# Fitting a minibinder to an RNase H-like domain

A lone tryptophan, set in a helix, stands out in a site built mostly from strands. It belongs to the target, a reverse transcriptase RNase H-like domain-containing protein from Austropuccinia psidii MF-1.

Target sequence, possibly a single domain: MPDFKLPFKLYIDSTGDGVGAALHQVQIINDKPVEGPICFISRQIKPTEARYGASQMECLCLVWDLEELNYLLEGCAFEVITDCTTVESLLNMKTPNRHILRWQIAIQEYRGNMSIVHKNGNIHKKCRWNEHIDITK

Starting minibinder, 71 residues: MKEIELPPEEKEELEEKIKPILSEEPTEEASREIIRMLRKNAKKYYIERKDRNGRFFVPYPKNSLRFKFVV

The two are predicted to dock like this:
Amino acid sequence: MPDFKLPFKLYIDSTGDGVGAALHQVQIINDKPVEGPICFISRQIKPTEARYGASQMECLCLVWDLEELNYLLEGCAFEVITDCTTVESLLNMKTPNRHILRWQIAIQEYRGNMSIVHKNGNIHKKCRWNEHIDITK
Amino acid sequence: MKEIELPPEEKEELEEKIKPILSEEPTEEASREIIRMLRKNAKKYYIERKDRNGRFFVPYPKNSLRFKFVV
């Protein structure tokens, strides 16, 4: 069962045939952290989406996952777990084309509560998406 | 958001496939495997639901499933 006072973990996946996510949460059970699944979402990509490169597909995935899970994530802190390092670059691009701009706008409401964590990321590394200042130690 | 429930037999089958994947600590690999497995079942489930009396159309986007895992 989700605890909306605790942060979520959102594992996103955008491999060739589709996009999706696994929503997890770490809860303290018997004084120990226990990570458990909350829900999973997935869909196949549309024919028009098959042309995207890997970075664009990951962006599409994140946008769709957030739209589908807004009812759970709205107002909650969460980490996005991805192995795609270029997603942040596309979402922070200063001169985006119309397509990328639409994605940037779609995720704007999550900027204060979302951080992006790479697969082998350093715990001191902070997602540029979430914040523009150094993390405290 | 409209939730599409799987028939109990199919939900139990998915749970049996998911549990071994999660028996180790959840990893990106484990999560990706589950997501991909759900996408295959979503296609099957959508086809079956569309042939029912037509009142249970899957909303756009097509071939999507949401699966809540009971913890």

Every complex here is modeled, and every binding outcome is predicted rather than measured. Each round makes swaps in the current lead, the best binder so far. The starting design has no reliable placement on the target.

## Round 1: R66H

The R66H variant is predicted to bind about as well as the starting design. Neither arginine nor histidine at this spot in the binder's third strand yields a dependable complex, so the swap is dropped.

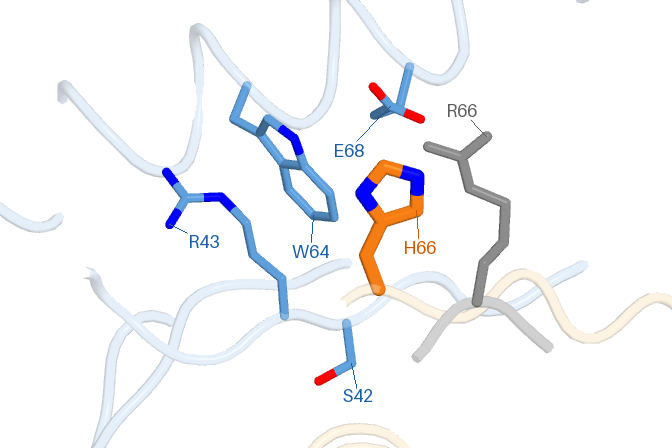
R66H near target S42, R43, W64 and E68, with the old side chain overlaid in gray, the new one orange and target residues blue. Only one of the repeated predictions is pictured each time, with dashes for its possible hydrogen bonds; the discussion ignores those that don't recur across predictions.

## Round 2: K68R, F69Y, V71S

For K68R, F69Y and V71S, the computed verdict is neutral. The third strand keeps its charge and gains hydroxyl groups, but the binder still finds no settled position. The starting design remains the current lead.

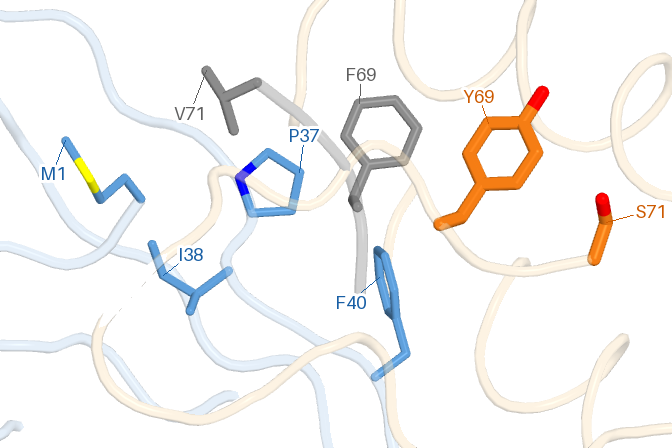
F69Y and V71S with target M1, P37, I38 and F40.

## Round 3: L22F, R32Y, I35A, F67N

With L22F, R32Y, I35A and F67N, predicted recognition is poorer than in the current lead. Neither design docks convincingly, so contacts cannot explain the decline. The swaps are discarded.

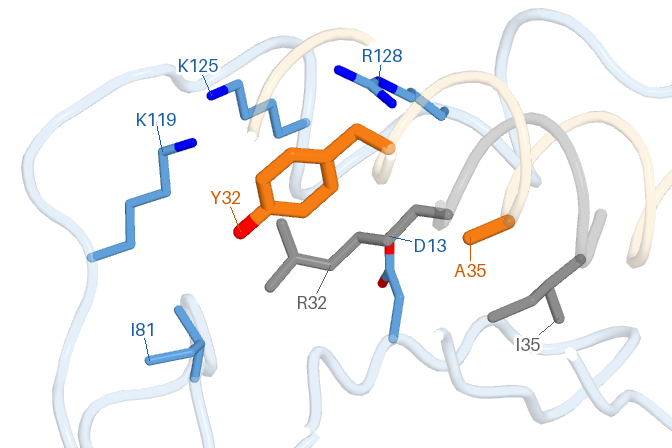
R32Y and I35A with target D13, I81, K119, K125 and R128.

## Round 4: P26V, R39M, G54A

The P26V, R39M, G54A variant is expected to bind better, and becomes the current lead. A defined interface appears. Binder V26, in a loop, rests against target P37, while binder M39, in the second helix, covers target T15, G18 and V19. Flexible, uncharged methionine plausibly suits these small residues better than arginine does. Binder A54 makes no lasting contact, though the credit cannot be divided among the swaps.

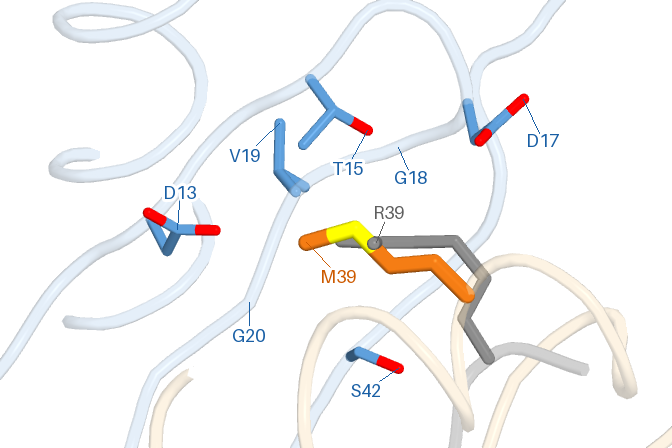
R39M among target D13, T15, D17, G18, V19, G20 and S42.

## Round 5: E48M, D51E, R52E, Y60N

The prediction for E48M, D51E, R52E and Y60N is neutral for binding. Of the replaced residues, only binder Y60 holds a contact, with target P37, and asparagine loses it. The binder shifts, and its R36 leaves target T15. Binder E3 gains a salt bridge to target R43 and a hydrogen bond to target W64, but approaches the like charge of target E68. Gains and losses may cancel, and the current lead stays.

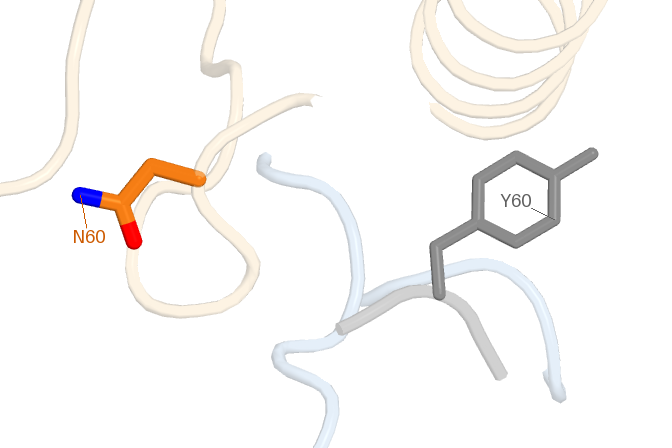
Y60N, with no target residue near enough to draw.

## Round 6: T27F, K40E, A42R, E48D

In the T27F, K40E, A42R, E48D variant, modeled recognition is far poorer, and the binder loses its defined placement. Binder K40 lies against target D17 in the current lead, so glutamate there could bring repulsion. Binder T27 and A42, which graze target H24 and Q44 respectively, also become much bulkier. None of the swaps is kept.

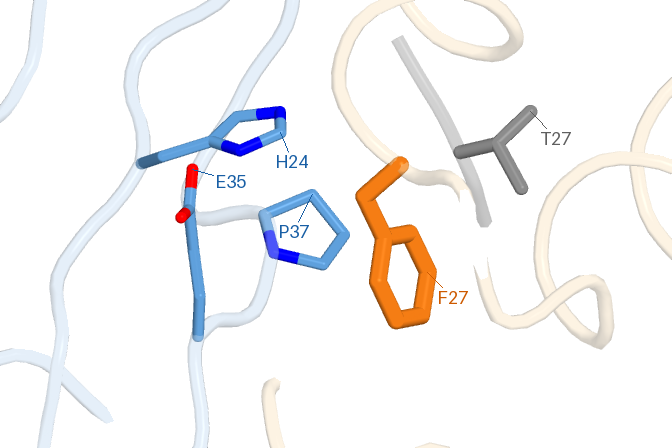
T27F with target H24, E35 and P37.

## Round 7: R55V, P59I, V70R

Swapping in R55V, P59I and V70R gives better predicted binding, and all are carried forward. Previously unengaged strand positions now brush the target: binder V55 at target S42 and R43, binder I59 at target I38 and C39, and binder R70 at target E68. Removing a positive charge near an arginine and adding one near a glutamate may both help, although the contacts are light.

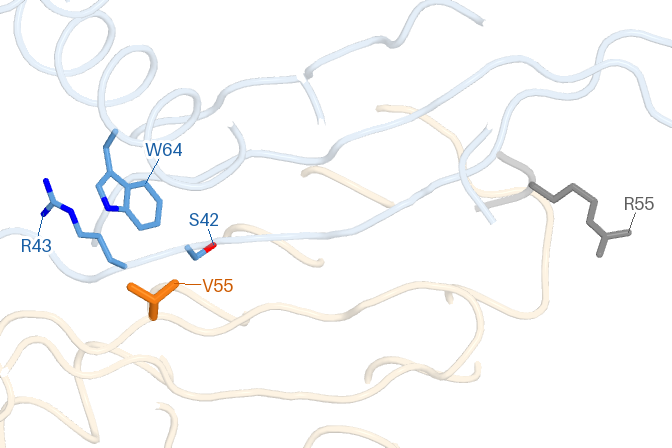
R55V with target S42, R43 and W64.

## Round 8: T27G

On T27G, the computed verdict is strongly destabilizing for binding, and the swap is rejected. Binder T27 only skims target H24, which hardly explains why the variant has no trustworthy placement. Glycine may loosen the loop leading into the binder's second helix.

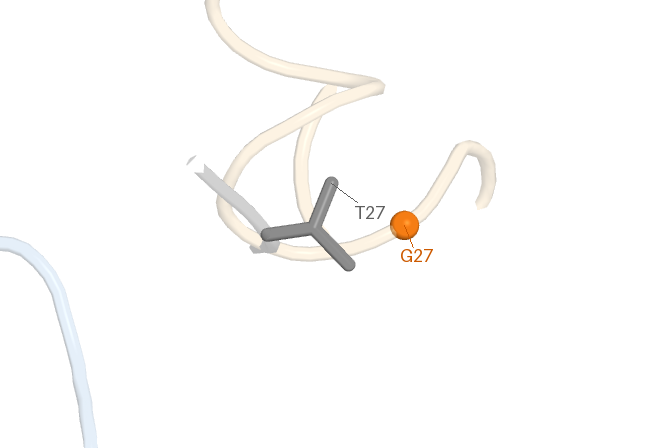
T27G laid onto the earlier pose, with no target residue in drawing range.

## Round 9: L22I, L38N, Y60F

With L22I, L38N and Y60F, predicted recognition falls below that of the current lead, which stays. Binder L22 and L38 both press on target F40. Their isoleucine replacement loses touch and the asparagine only grazes it, suggesting that the ring prefers close nonpolar cover. Binder position 60 also loses its backbone hydrogen bond to target I38. New packing of binder R36 against target D13 apparently does not compensate.

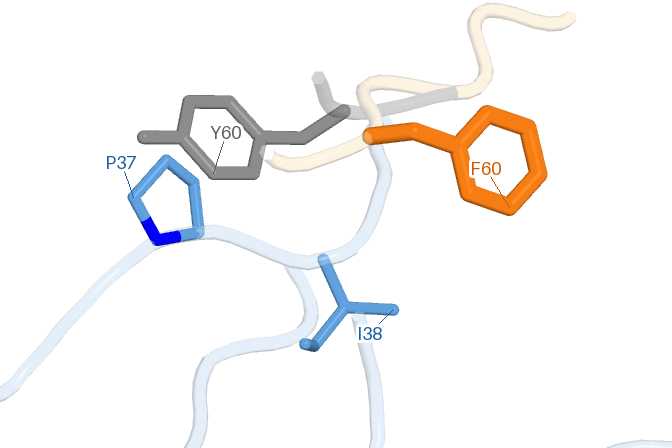
Y60F with target P37 and I38.

## Round 10: L22E, R36H, V55I, V58I

The L22E, R36H, V55I, V58I variant is predicted to bind worse and is set aside. Binder position 22 again loses target F40. Binder H36 still reaches target D13 and T15, but offers the aspartate a hydrogen bond in place of arginine's salt bridge. Either change could be costly, while the new isoleucines keep much the same light contacts as the valines.

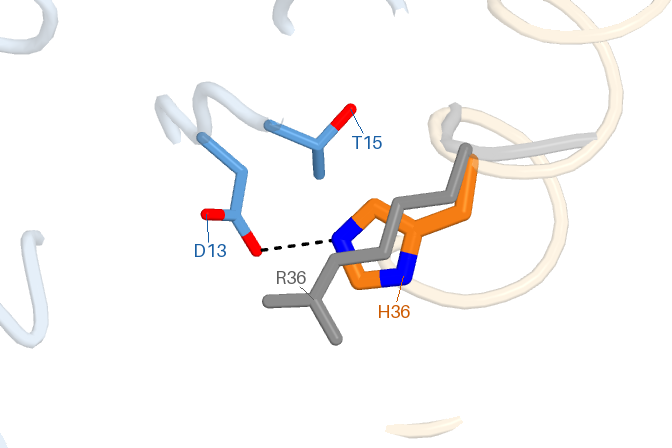
R36H with target D13 and T15.

## Round 11: E28I, K43H, V55T

Together, E28I, K43H and V55T are computed to be strongly destabilizing for binding. Salt bridges vanish between binder E28 and target K119, and between binder K43 and target D17. The binder shifts: its T55 meets target W64, but its R32 releases the backbone of target I12 and its M39 leaves target D13 and D17. The lost charge pairs may help align the helix. The current lead stands.

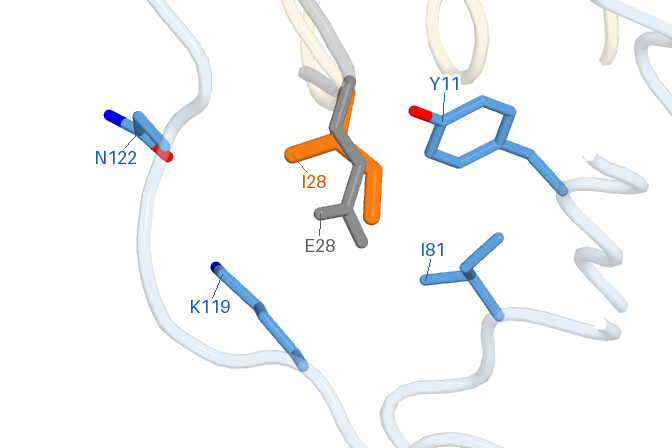
E28I with target Y11, I81, K119 and N122.

## Round 12: K43R, Y46N, R52D, Y60V

In the K43R, Y46N, R52D, Y60V variant, predicted recognition improves, making it the current lead. Binder R43 preserves the salt bridge to target D17 and adds packing against target Q44, to which binder N46 now hydrogen-bonds. Binder D52 brushes the oppositely charged target K46.

Binder V60 keeps the backbone bond to target I38 and nestles against target P37, I38 and F40. Valine favors strands and may fit here more neatly than tyrosine, but its contribution is not isolated.

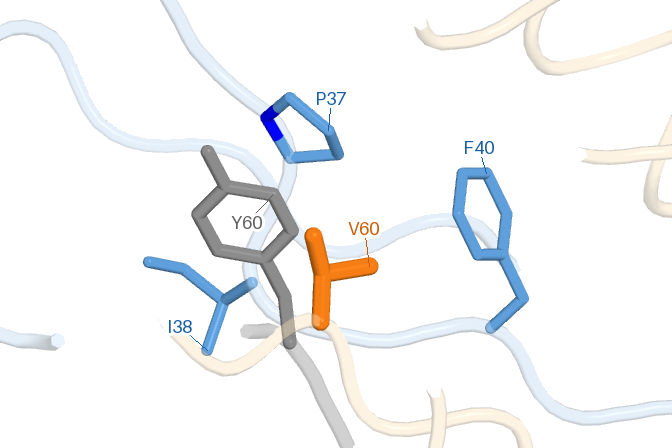
Y60V with target P37, I38 and F40.

## Round 13: T27G

Made in the new current lead, T27G is predicted to bind far worse and is dropped. The faint contact with target H24 again gives way to an uncertain complex, so the recent gains do not appear to offset this loop change.

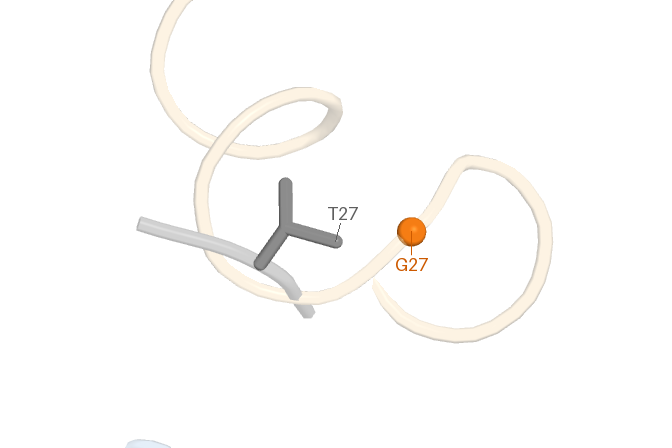
T27G superposed on the earlier pose, with no target residue close enough to show.

## Round 14: R32L, I34L, D52I, V55A

For R32L, I34L, D52I and V55A, the modeled verdict is destabilizing for binding, and none is retained. Binder R32, although near the positive target K119, forms a salt bridge with target D13 and hydrogen bonds to the backbone of target I12 and I81. Leucine merely leans on that aspartate, a likely source of the loss. Binder I52 also leaves target K46, whereas binder L34 and A55 maintain contact with target F40 and W64 respectively.

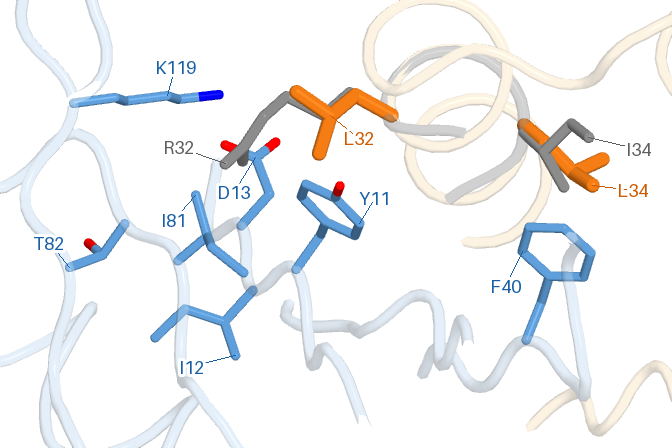
R32L and I34L with target I12, D13, F40, I81 and K119.

## Round 15: E28K, A42L, N46H

With E28K, A42L and N46H, expected recognition is far poorer than in the current lead, which is kept. Binder K28 sets a positive charge against target K119, and binder H46 loses the hydrogen bond to target Q44, which binder L42 now touches. Binder R32 gains a salt bridge to target D83 but releases the backbone of target I12, and binder I35 loses its bond to target S42. Added packing seems a poor exchange for this polar network.

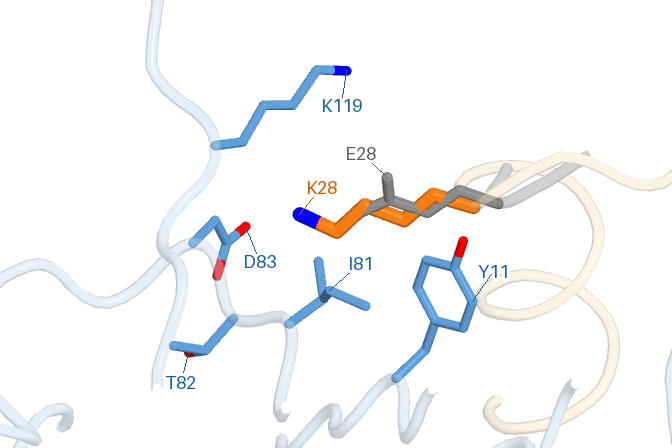
E28K with target Y11, I81, T82, D83 and K119.

## Round 16: F57T

The F57T variant is predicted to bind better and becomes the current lead. Both side chains lie against target I41, so the contacts do not explain the gain. Smaller, strand-favoring threonine may let the binder's second strand sit more comfortably.

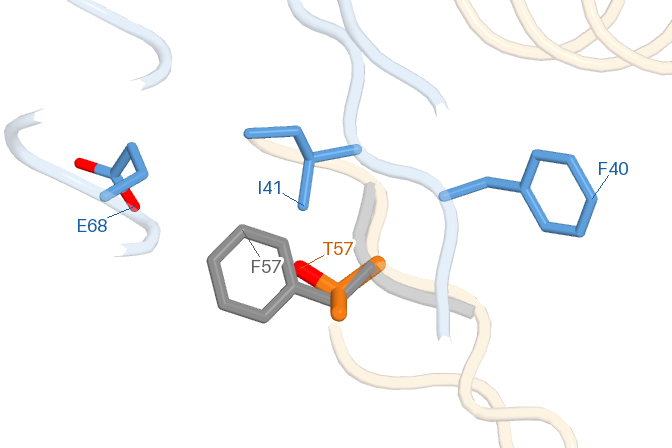
F57T with target F40, I41 and E68.

## Round 17: I35V, R36M, A54M

The computed effect of I35V, R36M and A54M is strongly destabilizing for binding, with no credible complex left. Binder I35 sits over target D13, G20, A21 and A22, a surface that shorter valine may underfill. Methionine cannot replace binder R36's salt bridge to target D13, and at binder position 54 it may crowd target S42 to Q44. The set is discarded.

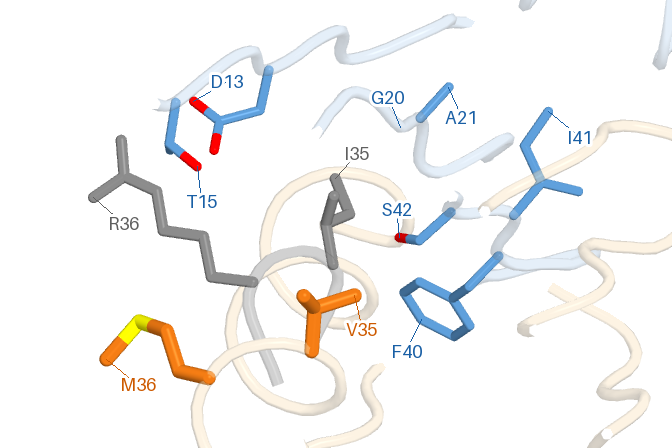
I35V and R36M laid onto the earlier pose, with target D13, T15, G20, A21 and S42.

## Round 18: T27G

In the T27G variant of this current lead, predicted recognition is once more far poorer, and the placement becomes unreliable. Threonine stays. Given its marginal contact with target H24, a role in shaping the loop remains the likelier explanation.

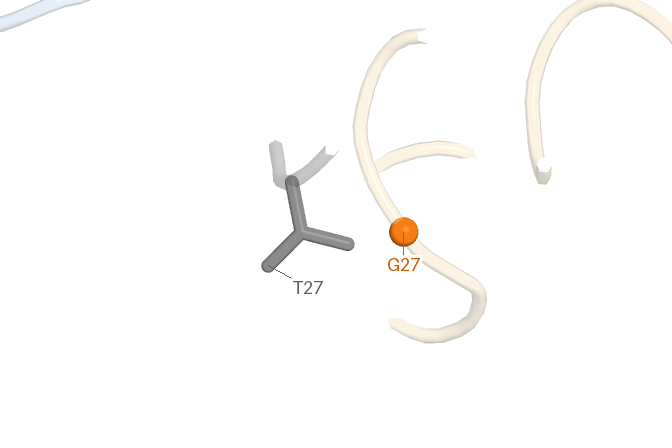
T27G overlaid on the earlier pose, with no target residue near enough to appear.

## Round 19: R36D, L38I, T57V, V60L

The R36D, L38I, T57V, V60L variant is expected to bind far worse and is not kept. It has no settled position on the target. Aspartate at binder position 36 would turn attraction to target D13 into repulsion. The other swaps reshape side chains that meet target P37, I38, F40 and I41, and may add to the cost.

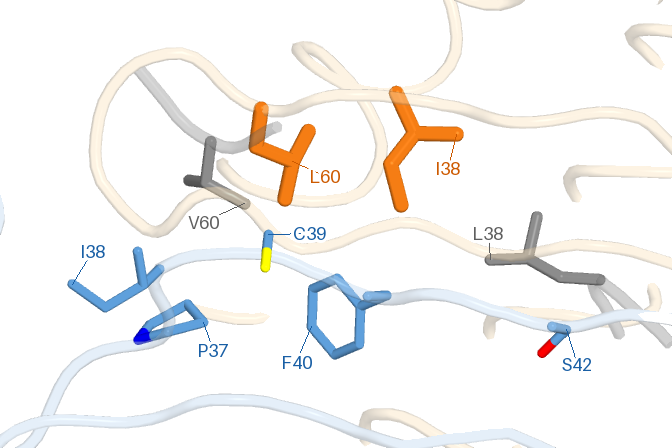
V60L and L38I laid onto the earlier pose, with target P37, I38, C39, F40 and S42.

## The final design

The best design comes from round 16 and is predicted to bind far better than the start, with a confidently modeled interface. It carries P26V, R39M, K43R, Y46N, R52D, G54A, R55V, F57T, P59I, Y60V and V70R.

Final sequence: MKEIELPPEEKEELEEKIKPILSEEVTEEASREIIRMLMKNARKYNIERKDDNAVFTVIVPKNSLRFKFRV

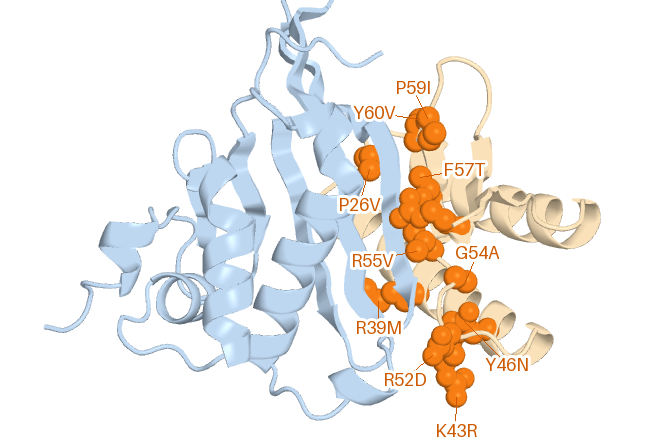
The final complex, with the target pale blue, the binder pale orange and side chains that differ from the start as orange spheres.

## What this target wants

The predictions favor a helix that combines polar anchors with close nonpolar packing. Binder R32 and R36 pair with target D13, binder E28 lies against target Y11 and K119, and binder N46 hydrogen-bonds to target Q44. Binder I35 and M39 cover the small residues around target G18 to A22, while binder L22, I34 and L38 gather around target F40.

They also favor strand pairing, with the backbone of binder F56, V58 and V60 bonded to target S42, F40 and I38. Compact branched side chains suit binder positions 55, 57 and 60, and binder R70 adds a salt bridge to target E68.

The models disfavor glycine at binder position 27, replacing the arginines that face target D13, thinning the cover on target F40, and placing like charges against target D13, D17 or K119. Of these preferences, only threonine over glycine at binder position 27 and threonine over phenylalanine at 57 rest on single swaps. The rest are inferred from modeled contacts and from swaps made together.